User: The target is an ester cyclase from Actinomycetes.

Target sequence: MSEDQTAINKATCNRGTQAVNSGDADLISTTFDEVFDPDVLIRTPLPIGTTGVEAIKEVFTKLLGAFPDLHITTEDVIAEGDKVVSRNTVSGTHQGEYMGIPPTGKAVTWQEIMIVRFEDGRITETWGVVDVLSQMRQLGVIPAGPS

Starting binder: MVKIKEVSKKVYENLKKVIKGMEFQDYEEFETENGSEVLFIEDEHIFLLFDKKTGKYYVAYANEEELEEYLKLIQ

Predicted complex (target, then binder):
């Protein structure tokens, strides 16, 4: 894969991230339809009953409902071959229901690493690791250890 | 020392699902003699508990020894 194509793939990932950072549901939906293959394979377990790009849209709808000020900062991006790896810091203020937890008003920040695979300029497969336990500790769901 | 918090069934089930779906996260899952359900993450010092006697759900900070002591108390 050429250096031009890896740069294009990185830019495509950035378009997706910037759509999420806009907080605009219509822009997110439109952008995700361009960025993802409709039948994208999601290797990260999701607590939802849908698949493909619609599953990814639902995840972000839920996240933005829980964290209306959700913001993704890409700390590193690495592309090689048909893959792009992003290391992200995600932040938000917990103002809506999240995983059954009523809003706590707490600001949270968590880390994630995502790997995506491209075919024909679209993301066809995703993997990810998200530091959910850090979220839960910051939200007060998991009790703090002894002090 | 065990620090424990009662949570809703929805929180318990969602957190359990997320933990079990995490690649590379070690956990132990078992039932007690009275049918209570435990999911324990030793390296994070976390356990999730469904207490069959009370029908209540909990999340706790504990090491293995503290978990074992707690389970004896609620039997």
């Amino acid at each position: 894969m050429s250096e031009d194509q890896t740069a294009i793939n990185k830019a495509t990932c950035n378009r997706g991230t910037q759509a999420v950072n806009s907080g605009d549901a219509d822009l997110i939906s439109t952008t995700f339809d361009e960025v993802f293959d409709p039948d994208v394979l999601i290797r990260t377990p999701l607590p939802i009953g849908t698949t493909g790009v619609e599953a990814i849209k639902e995840v972000f709808t839920k996240l933005l409902g829980a964290f209306p000020d959700l913001h993704i900062t890409t700390e590193d991006v690495i592309a090689e071959g048909d893959k792009v790896v992003s290391r992200n810091t995600v932040s938000g203020t917990h103002q809506g229901e999240y995983m059954g937890i009523p809003p706590t008003g707490k600001a949270v920040t968590w880390q994630e690493i995502m790997i995506v695979r491209f075919e024909d300029g679209r993301i066809t497969e995703t993997w990810g690791v998200v530091d959910v336990l850090s979220q839960m500790r910051q939200l007060g769901v998991i009790p703090a250890g002894p002090s | 020392m065990v620090k424990i918090k009662e949570v809703s069934k929805k929180v318990y089930e969602n957190l359990k699902k997320v933990i079990k779906g995490m690649e590379f996260q070690d956990y132990e899952e078992f039932e007690t003699e009275n049918g209570s359900e435990v999911l324990f993450i030793e390296d994070e010092h976390i356990f999730l508990l469904f207490d069959k006697k009370t029908g209540k759900y909990y999340v706790a900070y504990a090491n293995e020894e503290e978990l074992e002591e707690y389970l004896k108390l609620i039997q």

Model: All structures and changes in binding described here are computed predictions, not observations.

User: What do L15F and I46V do for the binder?

Model: This variant comes out ahead in the prediction and becomes the template. In the binder's first helix, L15 touches target M136, whereas F15 also reaches L133, V141 and I142. The smaller V46, on a strand, keeps target I142 but gives up L133 and R137. The aromatic ring may fill this hydrophobic patch better, though neither change is tested alone.

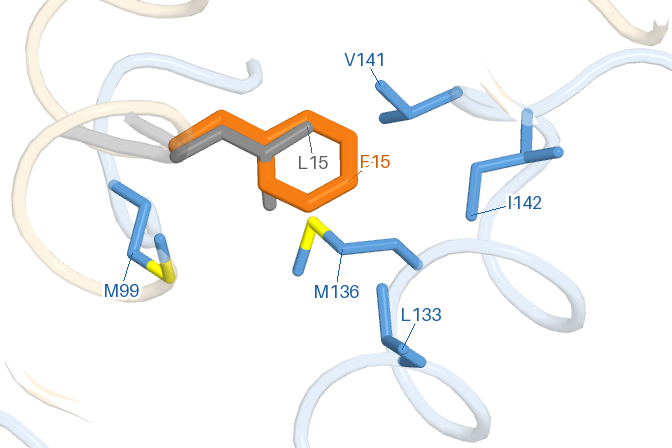
L15F beside target M99, L133, M136, V141 and I142, with the old side chain gray, the new one orange and target residues blue. Only one of the repeated predictions is pictured each time, with dashes for its possible hydrogen bonds; a bond that most other predictions lack is treated as absent in the text.

User: What about G21D and I41F?

Model: They come out behind, so the template stands. Helix residue D21 rests on target P45, which glycine only grazes, while strand residue F41 loses a faint contact with target L133. Binder E44 also loses its salt bridge to target R137, which may outweigh the added packing.

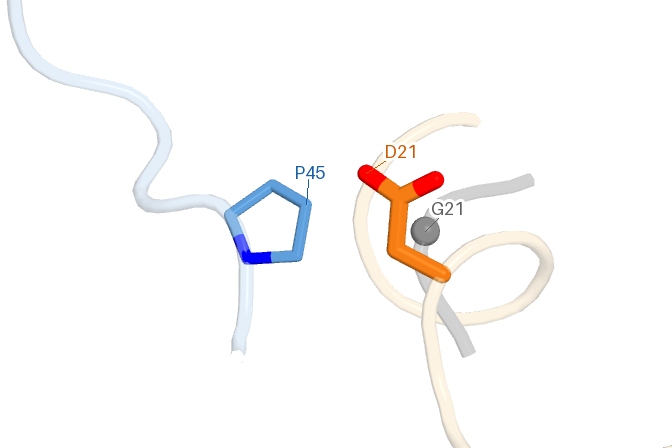
G21D beside target P45.

User: And I4L, V18A and V59L?

Model: The prediction puts these behind the template. A18 keeps target V132 but loses M99, L59 keeps target V141 but loses I142, and position 4 still just brushes target P143. Binder F15 also parts from target V141. Looser hydrophobic packing is a plausible cause, but no single change can be blamed.

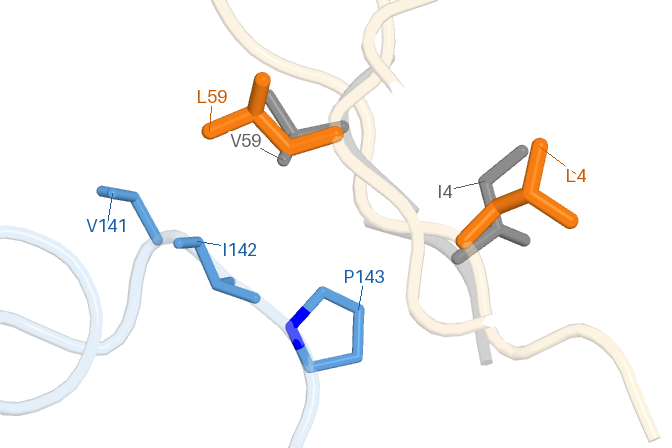
V59L and I4L with target V141, I142 and P143.

User: How do K10N and V46Y fare?

Model: They come out far behind, with no reliable placement of the binder. In the template, K10 forms a salt bridge with target E97 and V46 sits against target I142. Asparagine removes the charge and tyrosine adds bulk, so either could be responsible.

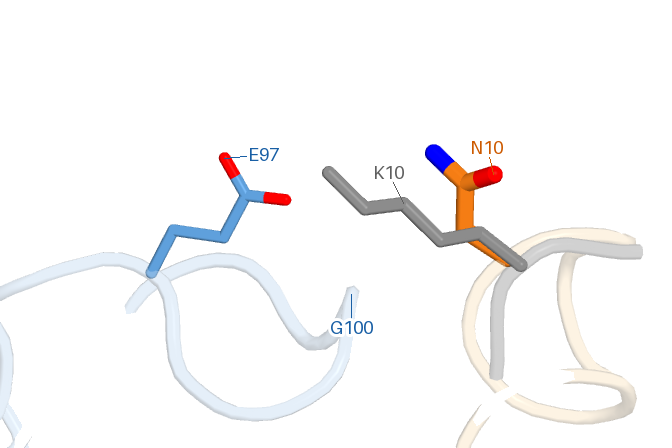
K10N with target E97 and G100.

User: What happens with M22Q, A60G and Y61E?

Model: The variant comes out ahead, and all three changes enter the template. Loop residue Q22 hydrogen-bonds to the backbone of target V130, where methionine has no lasting contact. On the strand, E61 trades tyrosine's packing against target G145 and P146 for a salt bridge with R137, while position 60 stays marginal. The new polar contacts may account for the gain.

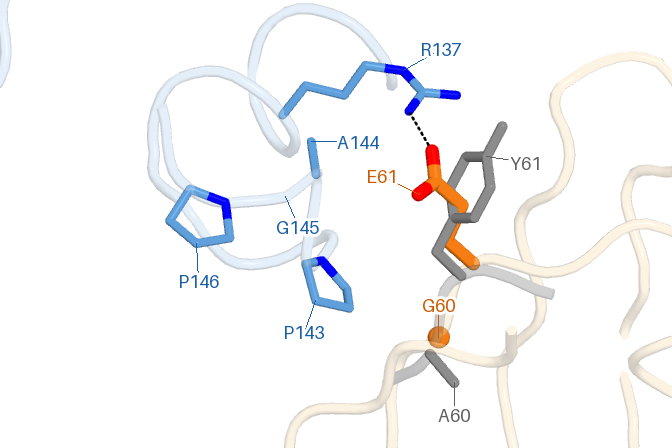
Y61E and A60G with target R137 and P143 through P146.

User: What about K10V and G60N?

Model: This pair falls far behind in the prediction. V10 cannot pair with target E97 and only skims M99 and G100. N60, like glycine, hardly meets target P143, but its binder neighbour E61 loses the bridge to target R137. Losing these charge pairs probably contributes.

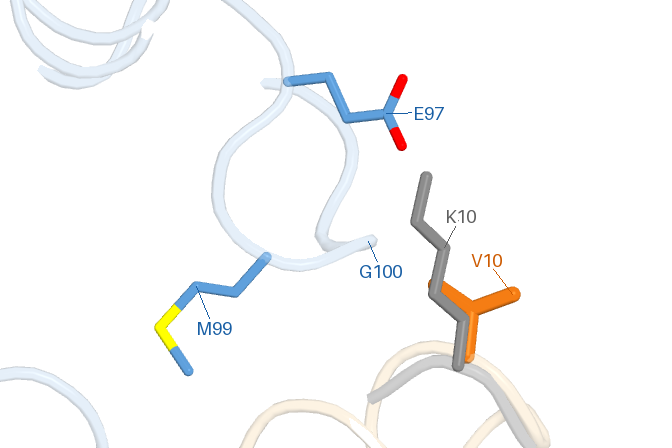
K10V with target E97, M99 and G100.

User: And V7L with V46M?

Model: These land far behind the template. Loop position 7 remains at the fringe of target V141. M46 replaces valine's steady contact with target I142 by glancing ones, and binder F15 and V59 both lose target V141. The longer side chain may unsettle the hydrophobic cluster.

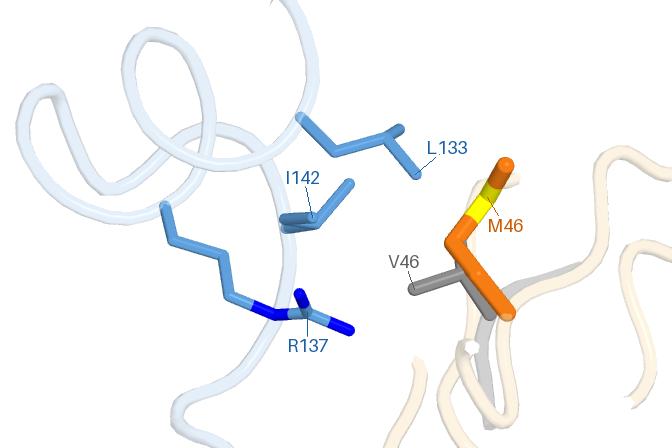
V46M with target L133, R137 and I142.

User: How about K3R, I41K and V59L?

Model: Together they come out far behind. R3 adds a hydrogen bond to the backbone of target A144, L59 adds target M136, and K41 still lies against target L133, so the new contacts do not explain the drop. Possible costs are a charge beside that leucine and binder F15 losing target V141, as in the earlier V59L variant.

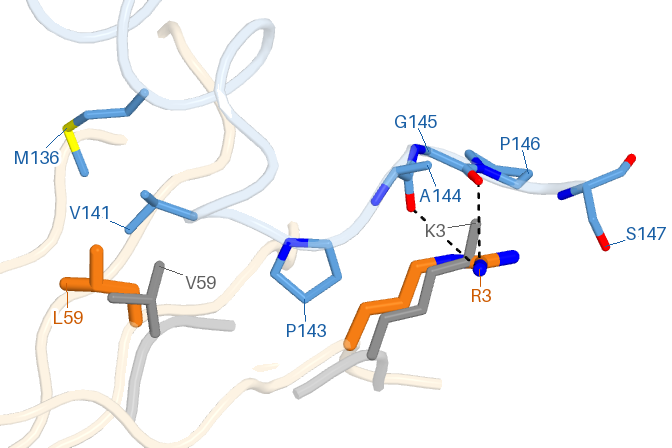
K3R and V59L with target M136, V141 and P143 through S147.

User: What do K3M and S8Q do?

Model: The prediction is about level, and the template is kept. Strand residue M3 retains target P143 and adds G145, while loop residue Q8 loses a passing contact with target G100. Position 3 seems not to need its charge.

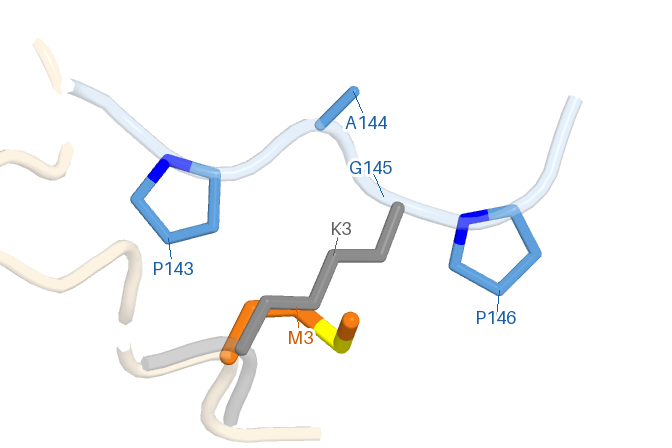
K3M with target P143 through P146.

User: And K10H with E44M?

Model: That variant comes out far behind. H10 loses the salt bridge to target E97. Loop residue M44 keeps its packing against target L133 and its backbone hydrogen bond to target R137, but not the salt bridge. This suggests that the charges matter, although their effects cannot be separated.

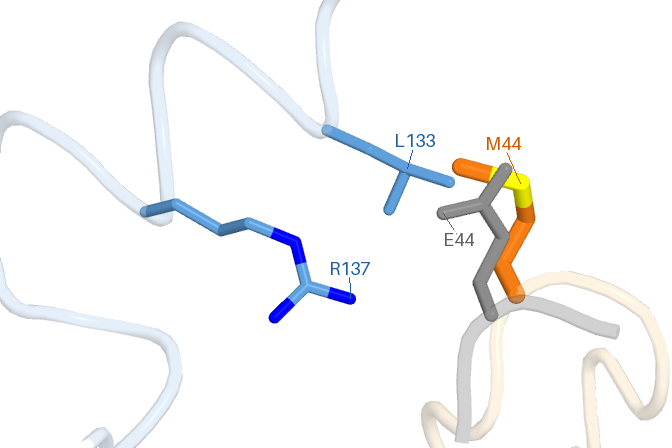
E44M with target L133 and R137.

User: What about T32L and L67F?

Model: They come out roughly even with the template and are not adopted. Position 32, on a strand, and position 67, in the second helix, have no stable target contact before or after, which probably explains why the added hydrophobic bulk does little.

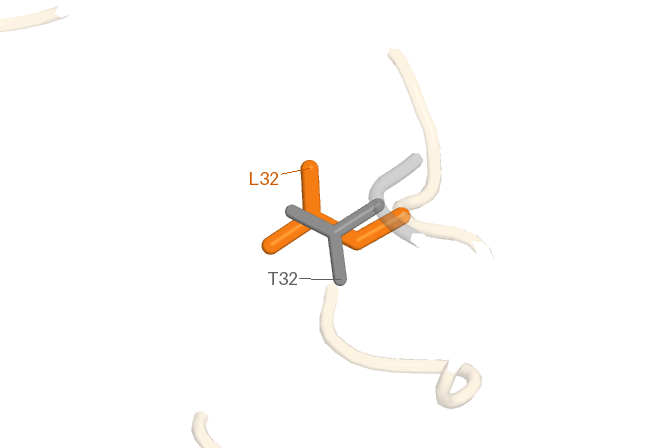
T32L, with no target residue near enough to show.

User: How do V18A and G21I fare?

Model: This pair comes out ahead and forms the new template. I21 settles against target P45, which glycine scarcely reaches. A18 again keeps target V132 and loses M99, while binder F15 gains target V132 without giving up V141. Since V18A also appears in a variant that falls behind, nonpolar packing on the proline is an appealing explanation, but G21I is not isolated.

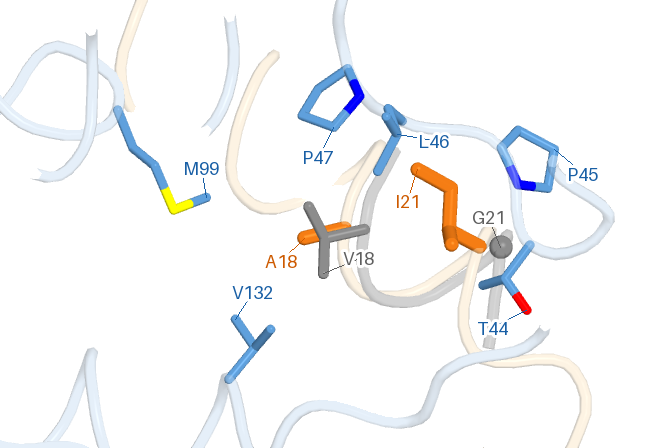
V18A and G21I with target T44 through P47, M99 and V132.

User: What happens with S8N, F15Y and E61W?

Model: The prediction places them behind. N8 gains a hydrogen bond to the backbone of target G100. Y15 keeps target M136 but exchanges V132, L133, V141 and I142 for M99 and I101, perhaps because its hydroxyl suits the hydrophobic patch poorly. W61 touches target G145 and forfeits the bridge to R137, another possible cost.

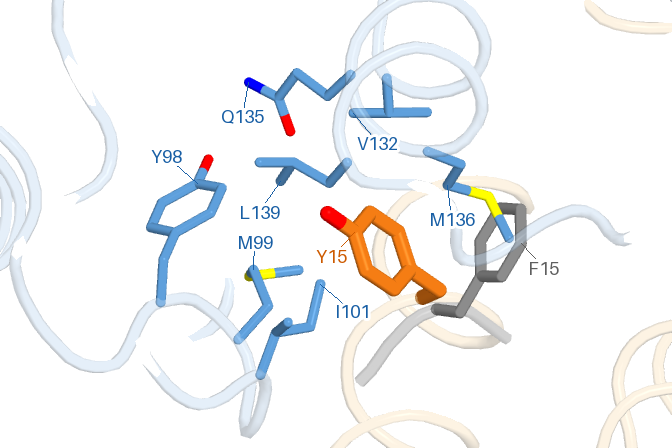
F15Y with nearby target residues including M99, I101, V132 and M136.

User: And A18E, Q22N and Q25R?

Model: They come out behind the template. E18 adds target M99 to V132, and loop residue R25 makes firmer contact with target L133. In this template Q22 only grazes target G128 through V130, and N22 does much the same. Placing charges against nonpolar side chains may cost more than the packing returns.

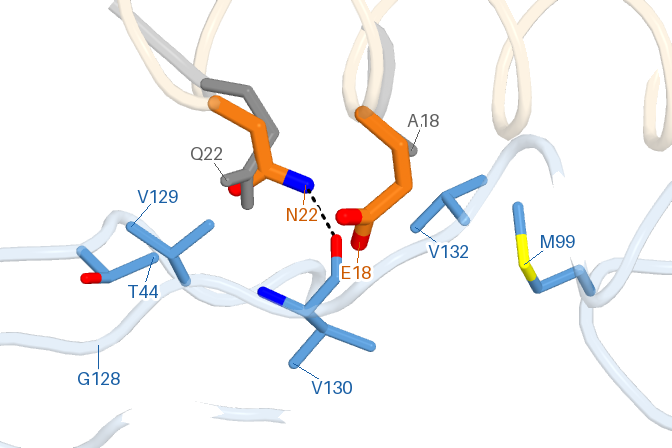
Q22N and A18E with target T44, M99, G128 through V130 and V132.

User: What about K3L, K5E and E44W?

Model: This variant ends up far behind. L3 adds target A144, but strand residue E5 loses lysine's hydrogen bond to the backbone of target G140. W44 stays against target L133 while losing both its salt bridge and its backbone hydrogen bond to target R137. The missing polar contacts are the likely cause.

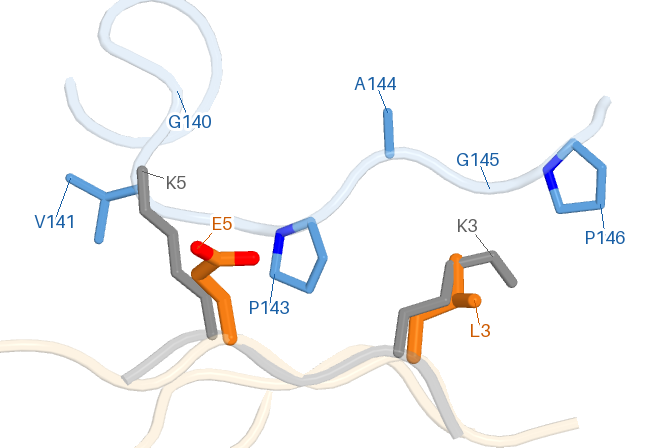
K3L and K5E with target G140, V141 and P143 through P146.

User: How do K17T and V59Y do?

Model: They come out far behind, and the prediction finds no dependable binding arrangement. In the template, helix residue K17 lies against target P47, and V59 against target V141 and I142. Threonine may be too short or tyrosine too large, but there are no trustworthy new contacts to decide.

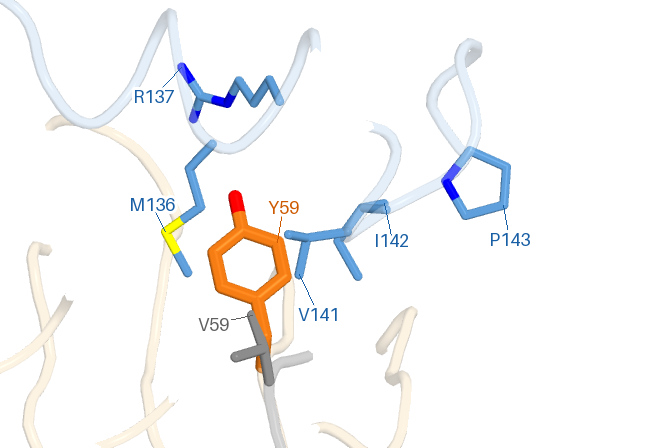
V59Y with target M136, R137 and V141 through P143.

User: Which design is best overall, and what does this target want?

Model: The best carries L15F, V18A, G21I, M22Q, I46V, A60G and Y61E. It comes out far ahead of the start, with a confidently predicted interface.

Final binder: MVKIKEVSKKVYENFKKAIKIQEFQDYEEFETENGSEVLFIEDEHVFLLFDKKTGKYYVGEANEEELEEYLKLIQ

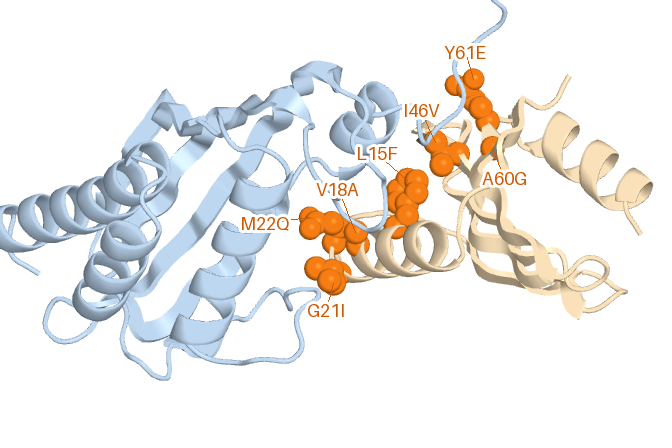
The final complex, with the target pale blue, the binder pale orange and side chains that differ from the start as orange spheres.

The predictions favor a hydrophobic centre with binder F15 against target V132, L133, M136, V141 and I142, supported by compact valines at binder positions 46 and 59. Along the binder helix, nonpolar V11, A18 and I21 meet target I101, V132 and P45, respectively.

Around that centre they favor complementary charges: binder K10 for target E97, and binder E44 and E61 for target R137. Binder K5 and N14 hydrogen-bond to the target backbone at G140 and M99. Binder positions 32 and 67 appear tolerant, and position 3 accepts methionine.

Because the changes come in groups, each warning is an inference. Still, the predictions favor designs that avoid breaking the salt bridges, enlarging binder positions 46 or 59, adding a hydroxyl at 15, or putting charges at 18, 21 or 41, where the target offers nonpolar surface.